# Designing a minibinder against citrate lyase holo-[acyl-carrier protein] synthase

The target was citrate lyase holo-[acyl-carrier protein] synthase from Lactobacillaceae.

Target sequence: MTQSIFETGYEQDIAAVLNNRDQRSSLQKELMDKFVGQTVIATKLNIPGPIKNNDKIHQLFEWGNKQFLQMLESNDGFKTLDEIDWDLPTGPESFRVTSMSALQIKKIAIDFEDSSQIGRLFDIDVLNSEVDEGRPISRTELEMPVRNCLICDRPAKECARSRRHSVSDLQEKISSIYAKQFN

Starting binder sequence: MDEEIMRLFDEAFEEMGLEGLPEEEKEEIREETMEEIDNASEDEPMEDMEEEILITMREILRARRRRRRRR

Folding the sequences together gives this model.
Amino acid sequence: MTQSIFETGYEQDIAAVLNNRDQRSSLQKELMDKFVGQTVIATKLNIPGPIKNNDKIHQLFEWGNKQFLQMLESNDGFKTLDEIDWDLPTGPESFRVTSMSALQIKKIAIDFEDSSQIGRLFDIDVLNSEVDEGRPISRTELEMPVRNCLICDRPAKECARSRRHSVSDLQEKISSIYAKQFN
Amino acid sequence: MDEEIMRLFDEAFEEMGLEGLPEEEKEEIREETMEEIDNASEDEPMEDMEEEILITMREILRARRRRRRRR
């Protein structure tokens, strides 16, 4: 039996989520405009339901983001040109600018996301104003496997469209991932 | 369209104050929204379908305001 990590925090309504999305898009554009031809890494969690941040969700983010940073730093060409961290009620986020190519960074990000259950909770966007008109790079552009459902082995998109899992089911899975790592 | 998905759209229209739109227009918006969700990159997290519908529907409505629709 796994205790829920969603018992604390402030519920975010859809207006707050949309405002956060607008703020993120604005910062991403600002960074791409300031660092033309450099790679912007926008790192966040994908958290179902209205509780998007609390001490335990933040702990998941800090652990995973540290693992991701270690993977980036293992590359001799990796260099951070700028870094901005958010700790908002809508979730923890990190933005980093690097001189490494967007394709190299996206491959590392996919490896991280696919390497662990905590990594699966991450949504890492990789953007460069000189690549795809600044749109985030996709896995299919790199001919890499699509993301699996959080709970089962079906493709995530197929599983979500069929509504096979409730928000409560997804939250229970995330609480299980937390417990496995930190309990 | 799945009955639960239809319920989510009904709630979304109500939340946005758009329950009074003509049913034909609501159908167009629902279809465009689901098409956009279906065409989204495989990298998009999609596990919270209610949230995804609300976000995507808002984006569709923004785009429609930029275009004139003739009847």
């Amino acid at each position: 039996m796994t205790q829920s990590i969603f018992e604390t925090g402030y519920e975010q309504d859809i207006a707050a989520v949309l405002n956060n999305r607008d703020q993120r898009s604005s910062l991403q554009k600002e960074l791409m405009d300031k660092f033309v031809g450099q790679t912007v890494i926008a790192t966040k969690l994908n958290i179902p339901g209205p509780i998007k941040n609390n001490d335990k969700i933040h702990q998941l983010f800090e652990w995973g983001n540290k693992q991701f940073l270690q993977m980036l730093e293992s590359n001799d060409g990796f260099k951070t040109l700028d870094e901005i961290d958010w700790d908002l009620p809508t979730g923890p986020e990190s933005f980093r600018v690097t001189s490494m190519s967007a394709l190299q960074i996206k491959k590392i990000a996919i490896d991280f996301e696919d390497s662990s259950q905590i990594g699966r909770l991450f949504d890492i966007d990789v953007l460069n104003s000189e690549v795809d008109e600044g749109r985030p790079i996709s896995r299919t552009e790199l001919e890499m496997p699509v993301r699996n459902c959080l709970i089962c082995d079906r493709p995530a998109k197929e599983c979500a469209r069929s509504r096979r899992h409730s928000v409560s089911d997804l939250q229970e899975k995330i609480s299980s991932i937390y417990a496995k790592q930190f309990n | 369209m799945d009955e639960e998905i239809m319920r989510l759209f009904d709630e979304a229209f109500e939340e946005m104050g758009l329950e009074g739109l003509p049913e034909e227009e609501k159908e167009e918006i629902r279809e465009e929204t689901m098409e956009e969700i279906d065409n989204a990159s495989e990298d998009e997290p999609m596990e919270d379908m209610e949230e995804e519908i609300l976000i995507t529907m808002r984006e569709i409505l923004r785009a429609r305001r930029r275009r004139r629709r003739r009847r």

All structures and outcomes here came from computer prediction, and none was checked by experiment.

## Step 1: Positions 43 and 47

Once the mutations aspartate 43 to tyrosine and glutamate 47 to aspartate were in the binder, predicted affinity was lower. Asp43, in the second helix, had formed salt bridges with the target's Lys106 and Arg139 and a hydrogen bond to the Arg139 backbone. The bulky, uncharged tyrosine made no lasting contact. In the following loop, Asp47 kept the glutamate's contacts with target Arg120 and Leu170. That made position 43 the likelier cause, although the pair was not separated. The starting sequence remained the working design.

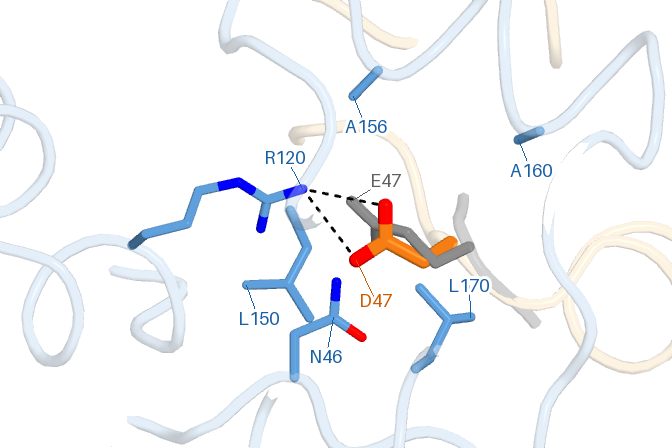
Glutamate 47 to aspartate near target Arg120 and Leu170, with the old side chain in gray, the new one in orange and target residues in blue. These views use one predicted model apiece and draw its polar contacts as dashes; only those that persist from model to model count as bonds in the text.

## Step 2: Positions 42 and 47

Given glutamate 42 to aspartate and glutamate 47 to phenylalanine, the model expected improved binding. The shorter Asp42, in the second helix, still lay against target Val146 and paired with Lys157, and it added a main-chain hydrogen bond with Arg147. Phe47 gave up the salt bridge to target Arg120 and rested against Lys157 and Ala160, while the binder's Pro45 and Met46 gained contacts. An aromatic ring may have helped seat the loop on nonpolar surface, but either mutation could have supplied the gain. Both entered the working design.

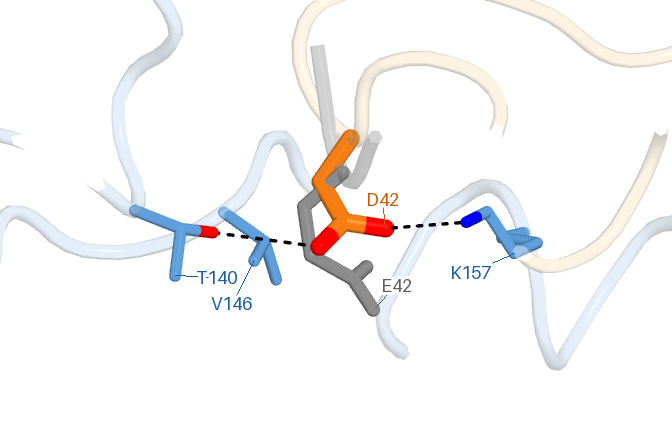
Glutamate 42 to aspartate, with target Thr140, Val146 and Lys157.

## Step 3: Positions 46 and 47

What methionine 46 to arginine and phenylalanine 47 to proline did, basically, was reduce predicted binding. Met46 had reached a largely hydrophobic patch of the target that included Pro48, Leu121, Leu150 and Ile174, whereas the arginine touched only Lys157. Pro47 moved toward target Asn46, Pro48 and Leu170, and the binder's Asp42 lost its main-chain bond with Arg147. A charge is a poor match for such a patch, and proline restricts the backbone, so either might have unsettled the loop. Neither was kept.

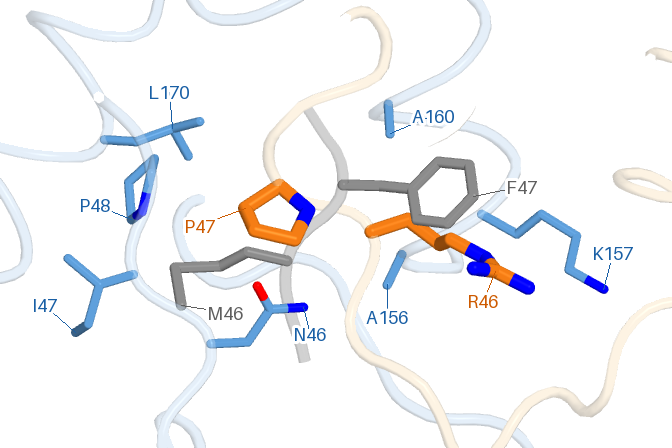
Methionine 46 to arginine and phenylalanine 47 to proline, with target residues including Asn46, Pro48, Lys157 and Leu170.

## Step 4: Positions 8 and 50

With leucine 8 to alanine and glutamate 50 to methionine in place, predicted affinity was about the same. Leu8, in the first helix, had leaned on target Arg163, and Glu50, in the third, had only grazed it. Neither replacement held a contact with the target, which suggested that those interactions were worth little. The working design stayed as it was.

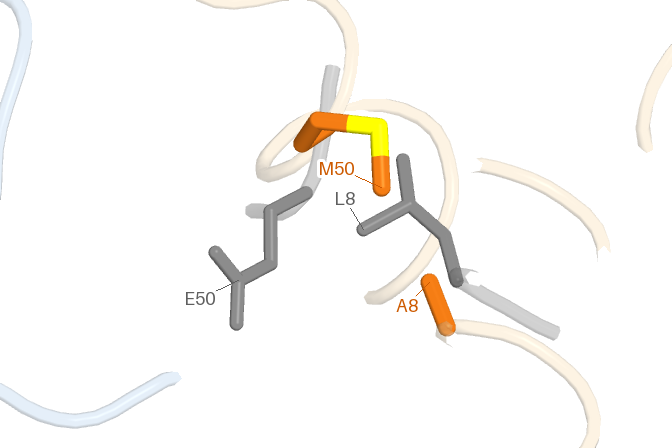
Leucine 8 to alanine and glutamate 50 to methionine, with the old binder laid onto the new pose and no target residue near enough to draw.

## Step 5: Positions 37 and 43

For isoleucine 37 to valine together with aspartate 43 to serine, the model expected diminished binding. Neither residue at position 37, in the second helix, engaged the target consistently. Asp43, however, had paired with target Lys106, lain against Ser138 and Arg139, and hydrogen bonded with Arg139 and Arg147. The serine merely brushed Ser138. As with tyrosine, losing the carboxylate seemed the likelier problem, though the valine could not be excluded. Both were discarded.

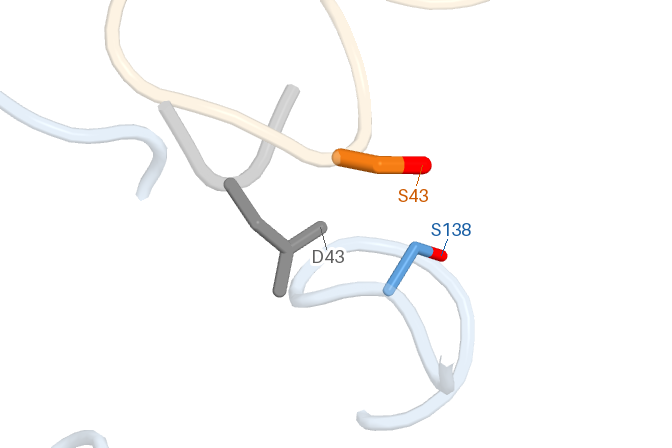
Aspartate 43 to serine beside target Ser138, with the old binder laid onto the new pose.

## Step 6: Positions 8 and 51

The net effect of leucine 8 to arginine and glutamate 51 to leucine was to reduce predicted binding. Arg8 still touched target Arg163, but now brought a positive charge up to it. In the third helix, Leu51 traded the glutamate's salt bridge with target Lys52 for contact with Val17. Both mutations plausibly worsened the charge match, and their shares could not be told apart. The pair was dropped.

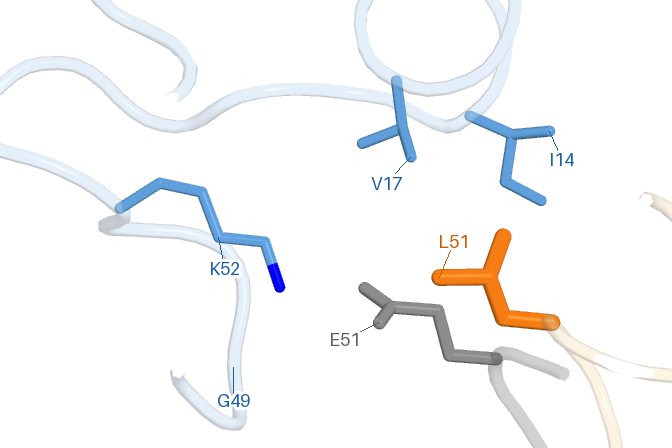
Glutamate 51 to leucine, with target Ile14, Val17, Gly49 and Lys52.

## Step 7: Position 44

Once glutamate 44 to aspartate was in the sequence, predicted affinity was essentially unchanged. This loop residue sat near the target's Asp123, and shortening it left the two negative charges close together. Any repulsion presumably persisted, and the working design kept its glutamate.

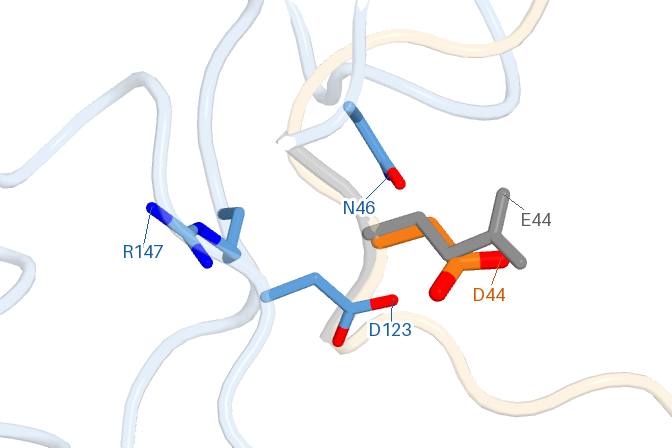
Glutamate 44 to aspartate, with target Asn46, Asp123 and Arg147.

## Step 8: Position 43

Given aspartate 43 to glutamate, the model expected greatly improved binding. The glutamate preserved the contacts with target Ser138, Arg139 and Arg147. It let go of Lys106 and added a hydrogen bond to the backbone of Thr140. The extra methylene probably let the carboxylate reach main-chain amides that suited it better than the lysine had. The adjoining binder loop also shifted, with Pro45 bonding through its backbone to target Asn46 in place of Met46. Glu43 joined the working design.

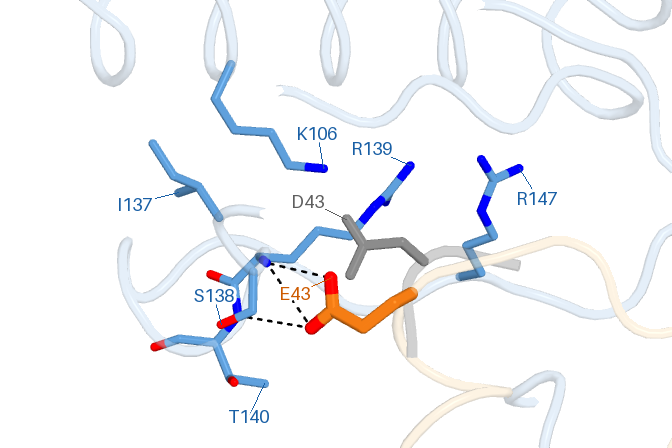
Aspartate 43 to glutamate, with target residues including Lys106, Ser138, Arg139, Thr140 and Arg147.

## Step 9: Positions 8 and 58

What leucine 8 to methionine and arginine 58 to leucine did was weaken predicted binding. Met8 made fuller contact with target Arg163 than the leucine had. Arg58, in the third helix, had lain along target Leu18 and formed a salt bridge with Asp22, despite the nearby positive charge of Arg21. Leu58 retained only the Leu18 contact. Farther off, the binder's Glu43 slipped from Thr140 back to Lys106. The lost salt bridge was a reasonable suspect, though this pair could not establish it. Neither mutation was retained.

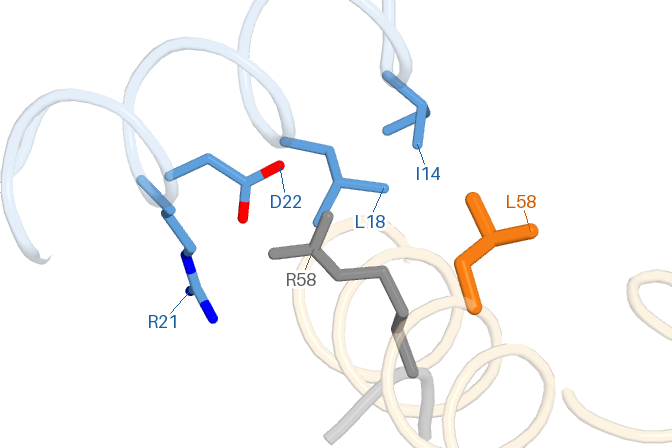
Arginine 58 to leucine, with target Ile14, Leu18, Arg21 and Asp22.

## Step 10: Positions 55 and 58

With isoleucine 55 to leucine and arginine 58 to leucine in the sequence, predicted affinity fell. Ile55, also in the third helix, had rested on target Val17, Leu18 and Arg21, and the leucine covered these as well as Ile14. Position 58 again lost its salt bridge to Asp22. Neither the broader packing nor a new salt bridge from the binder's Glu52 to target Arg21 was enough to compensate, and the working design was unchanged.

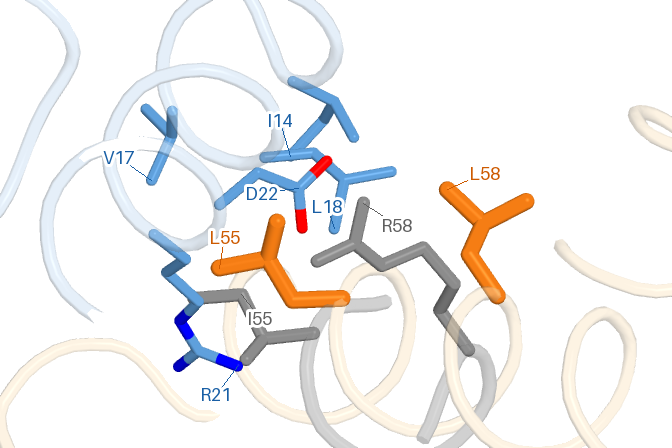
Isoleucine 55 to leucine and arginine 58 to leucine, with target Ile14, Val17, Leu18, Arg21 and Asp22.

## Step 11: Position 55

For isoleucine 55 to leucine alone, the model expected greatly diminished binding. The leucine touched the same target residues, Val17, Leu18 and Arg21, so the local contacts did not explain the loss. Its different branching may have altered how the helix sat, since the binder's distant Glu43 lost its bond to Thr140. The drop was larger than when Leu58 accompanied it, a warning against treating these effects as additive. Ile55 stayed.

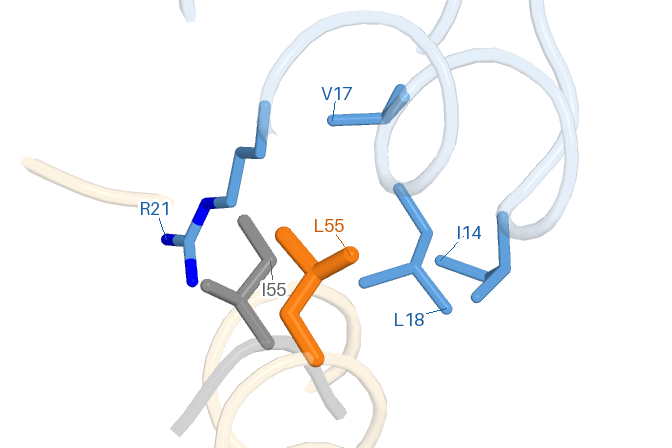
Isoleucine 55 to leucine, with target Ile14, Val17, Leu18 and Arg21.

## Step 12: Position 46

What methionine 46 to glycine did, basically, was cut predicted binding sharply. By now Met46 only skimmed target Ala160, and the glycine made similarly faint contact with Pro48 and Leu170. The larger changes lay upstream in the binder, where Ser41 left target Lys157, Asp42 lost its main-chain bond with Arg147, and Glu43 came away from Ser138. Methionine may have been supporting the loop's shape in a way that neither flexible glycine nor, earlier, charged arginine could. It was retained.

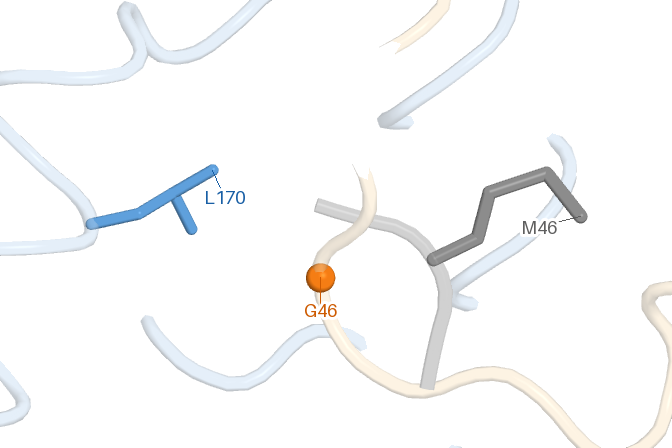
Methionine 46 to glycine, with target Leu170.

## Step 13: Position 58

Once arginine 58 to leucine was in the sequence by itself, predicted affinity was lower. Contact with target Leu18 survived, but the Asp22 salt bridge disappeared, and the binder's Glu43 again exchanged Thr140 for Lys106. This mutation was therefore sufficient for a loss. Arginine probably suited the site because its aliphatic stem could cover Leu18 while its charged tip reached Asp22. The working design kept it.

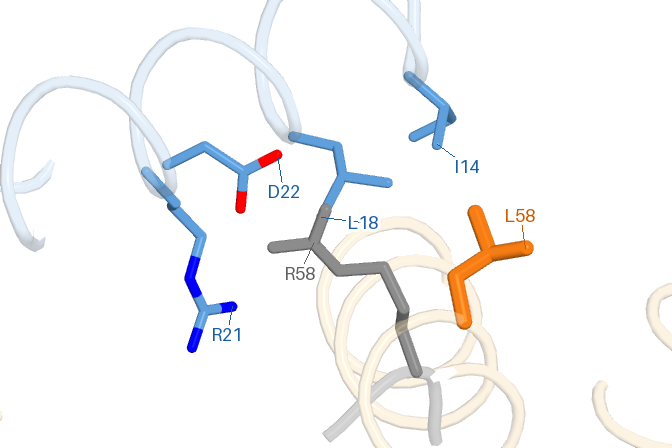
Arginine 58 to leucine as a single mutation, with target Ile14, Leu18, Arg21 and Asp22.

## Step 14: Positions 58 and 60

Given arginine 58 to leucine and isoleucine 60 to valine, the model expected diminished binding. Position 60, in the third helix, had no persistent target contact with either side chain. Leu58 once more touched target Leu18 without pairing with Asp22, and the binder's Asp42 and Glu43 lost hydrogen bonds. The valine offered no rescue, and both mutations were left out.

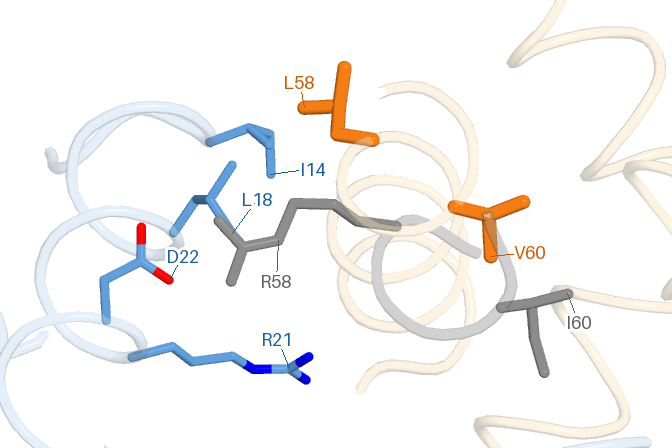
Arginine 58 to leucine in the variant also carrying Val60, with target Ile14, Leu18, Arg21 and Asp22.

## Step 15: Positions 15 and 54

What glutamate 15 to arginine and leucine 54 to alanine did was boost predicted binding. Both positions faced the target's Ile14. From the first helix, Arg15 lay against it where the glutamate had hardly reached. In the third, Ala54 largely gave up the leucine's contact, while the binder's Glu50 and Glu51 closed in on Ile14. The binder's Asp2 also replaced Glu4 as the salt-bridge partner of target Arg163. Trimming position 54 may have let its neighbors settle around Ile14, but neither mutation was tested alone. Both were carried forward.

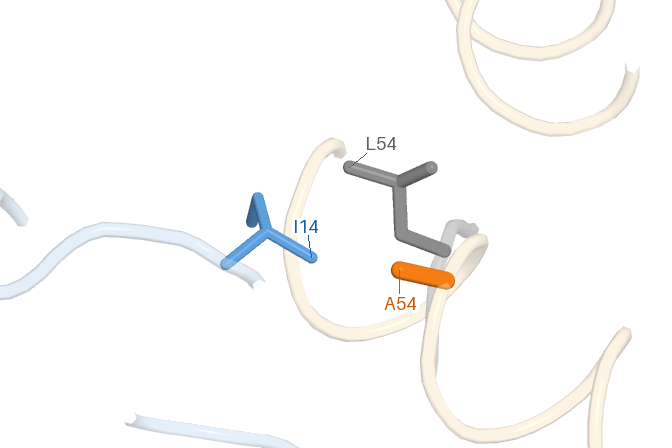
Leucine 54 to alanine beside target Ile14.

## The final design

The best design overall carried Arg15, Asp42, Glu43, Phe47 and Ala54. Its predicted binding was far better than that of the starting sequence, and its interface was modelled with confidence.

Final sequence: MDEEIMRLFDEAFERMGLEGLPEEEKEEIREETMEEIDNASDEEPMFDMEEEIAITMREILRARRRRRRRR

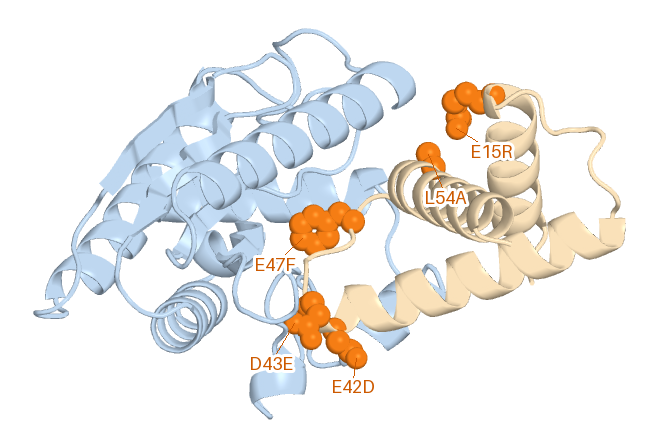
The whole final complex, with the target in pale blue, the binder in pale orange and side chains that differ from the start as orange spheres.

## What this target wants from a binder

The predictions most clearly favored glutamate at binder position 43, where it hydrogen bonded to the backbone of target Arg139 and Thr140. Aspartate was much poorer, and variants with tyrosine or serine fell below even that. Next door, Asp42 paired with target Lys157 and made a main-chain bond with Arg147. It arrived together with Phe47, which finally lay on the largely nonpolar surface of target Pro48, Leu121, Leu150 and Leu170. The binder's loop did best with methionine at 46, even with little direct contact. Glycine there was strongly disfavored, and the Arg46 and Pro47 pair also lost ground.

In the third helix, the predictions favored isoleucine over leucine at 55, against target Val17, Leu18 and Arg21, and arginine over leucine at 58, spanning Leu18 and Asp22. Around target Ile14 they preferred a long Arg15 combined with a small Ala54. On weaker evidence from a double mutation, they favored keeping an acid at binder position 51 for target Lys52 and keeping positive charge away from target Arg163.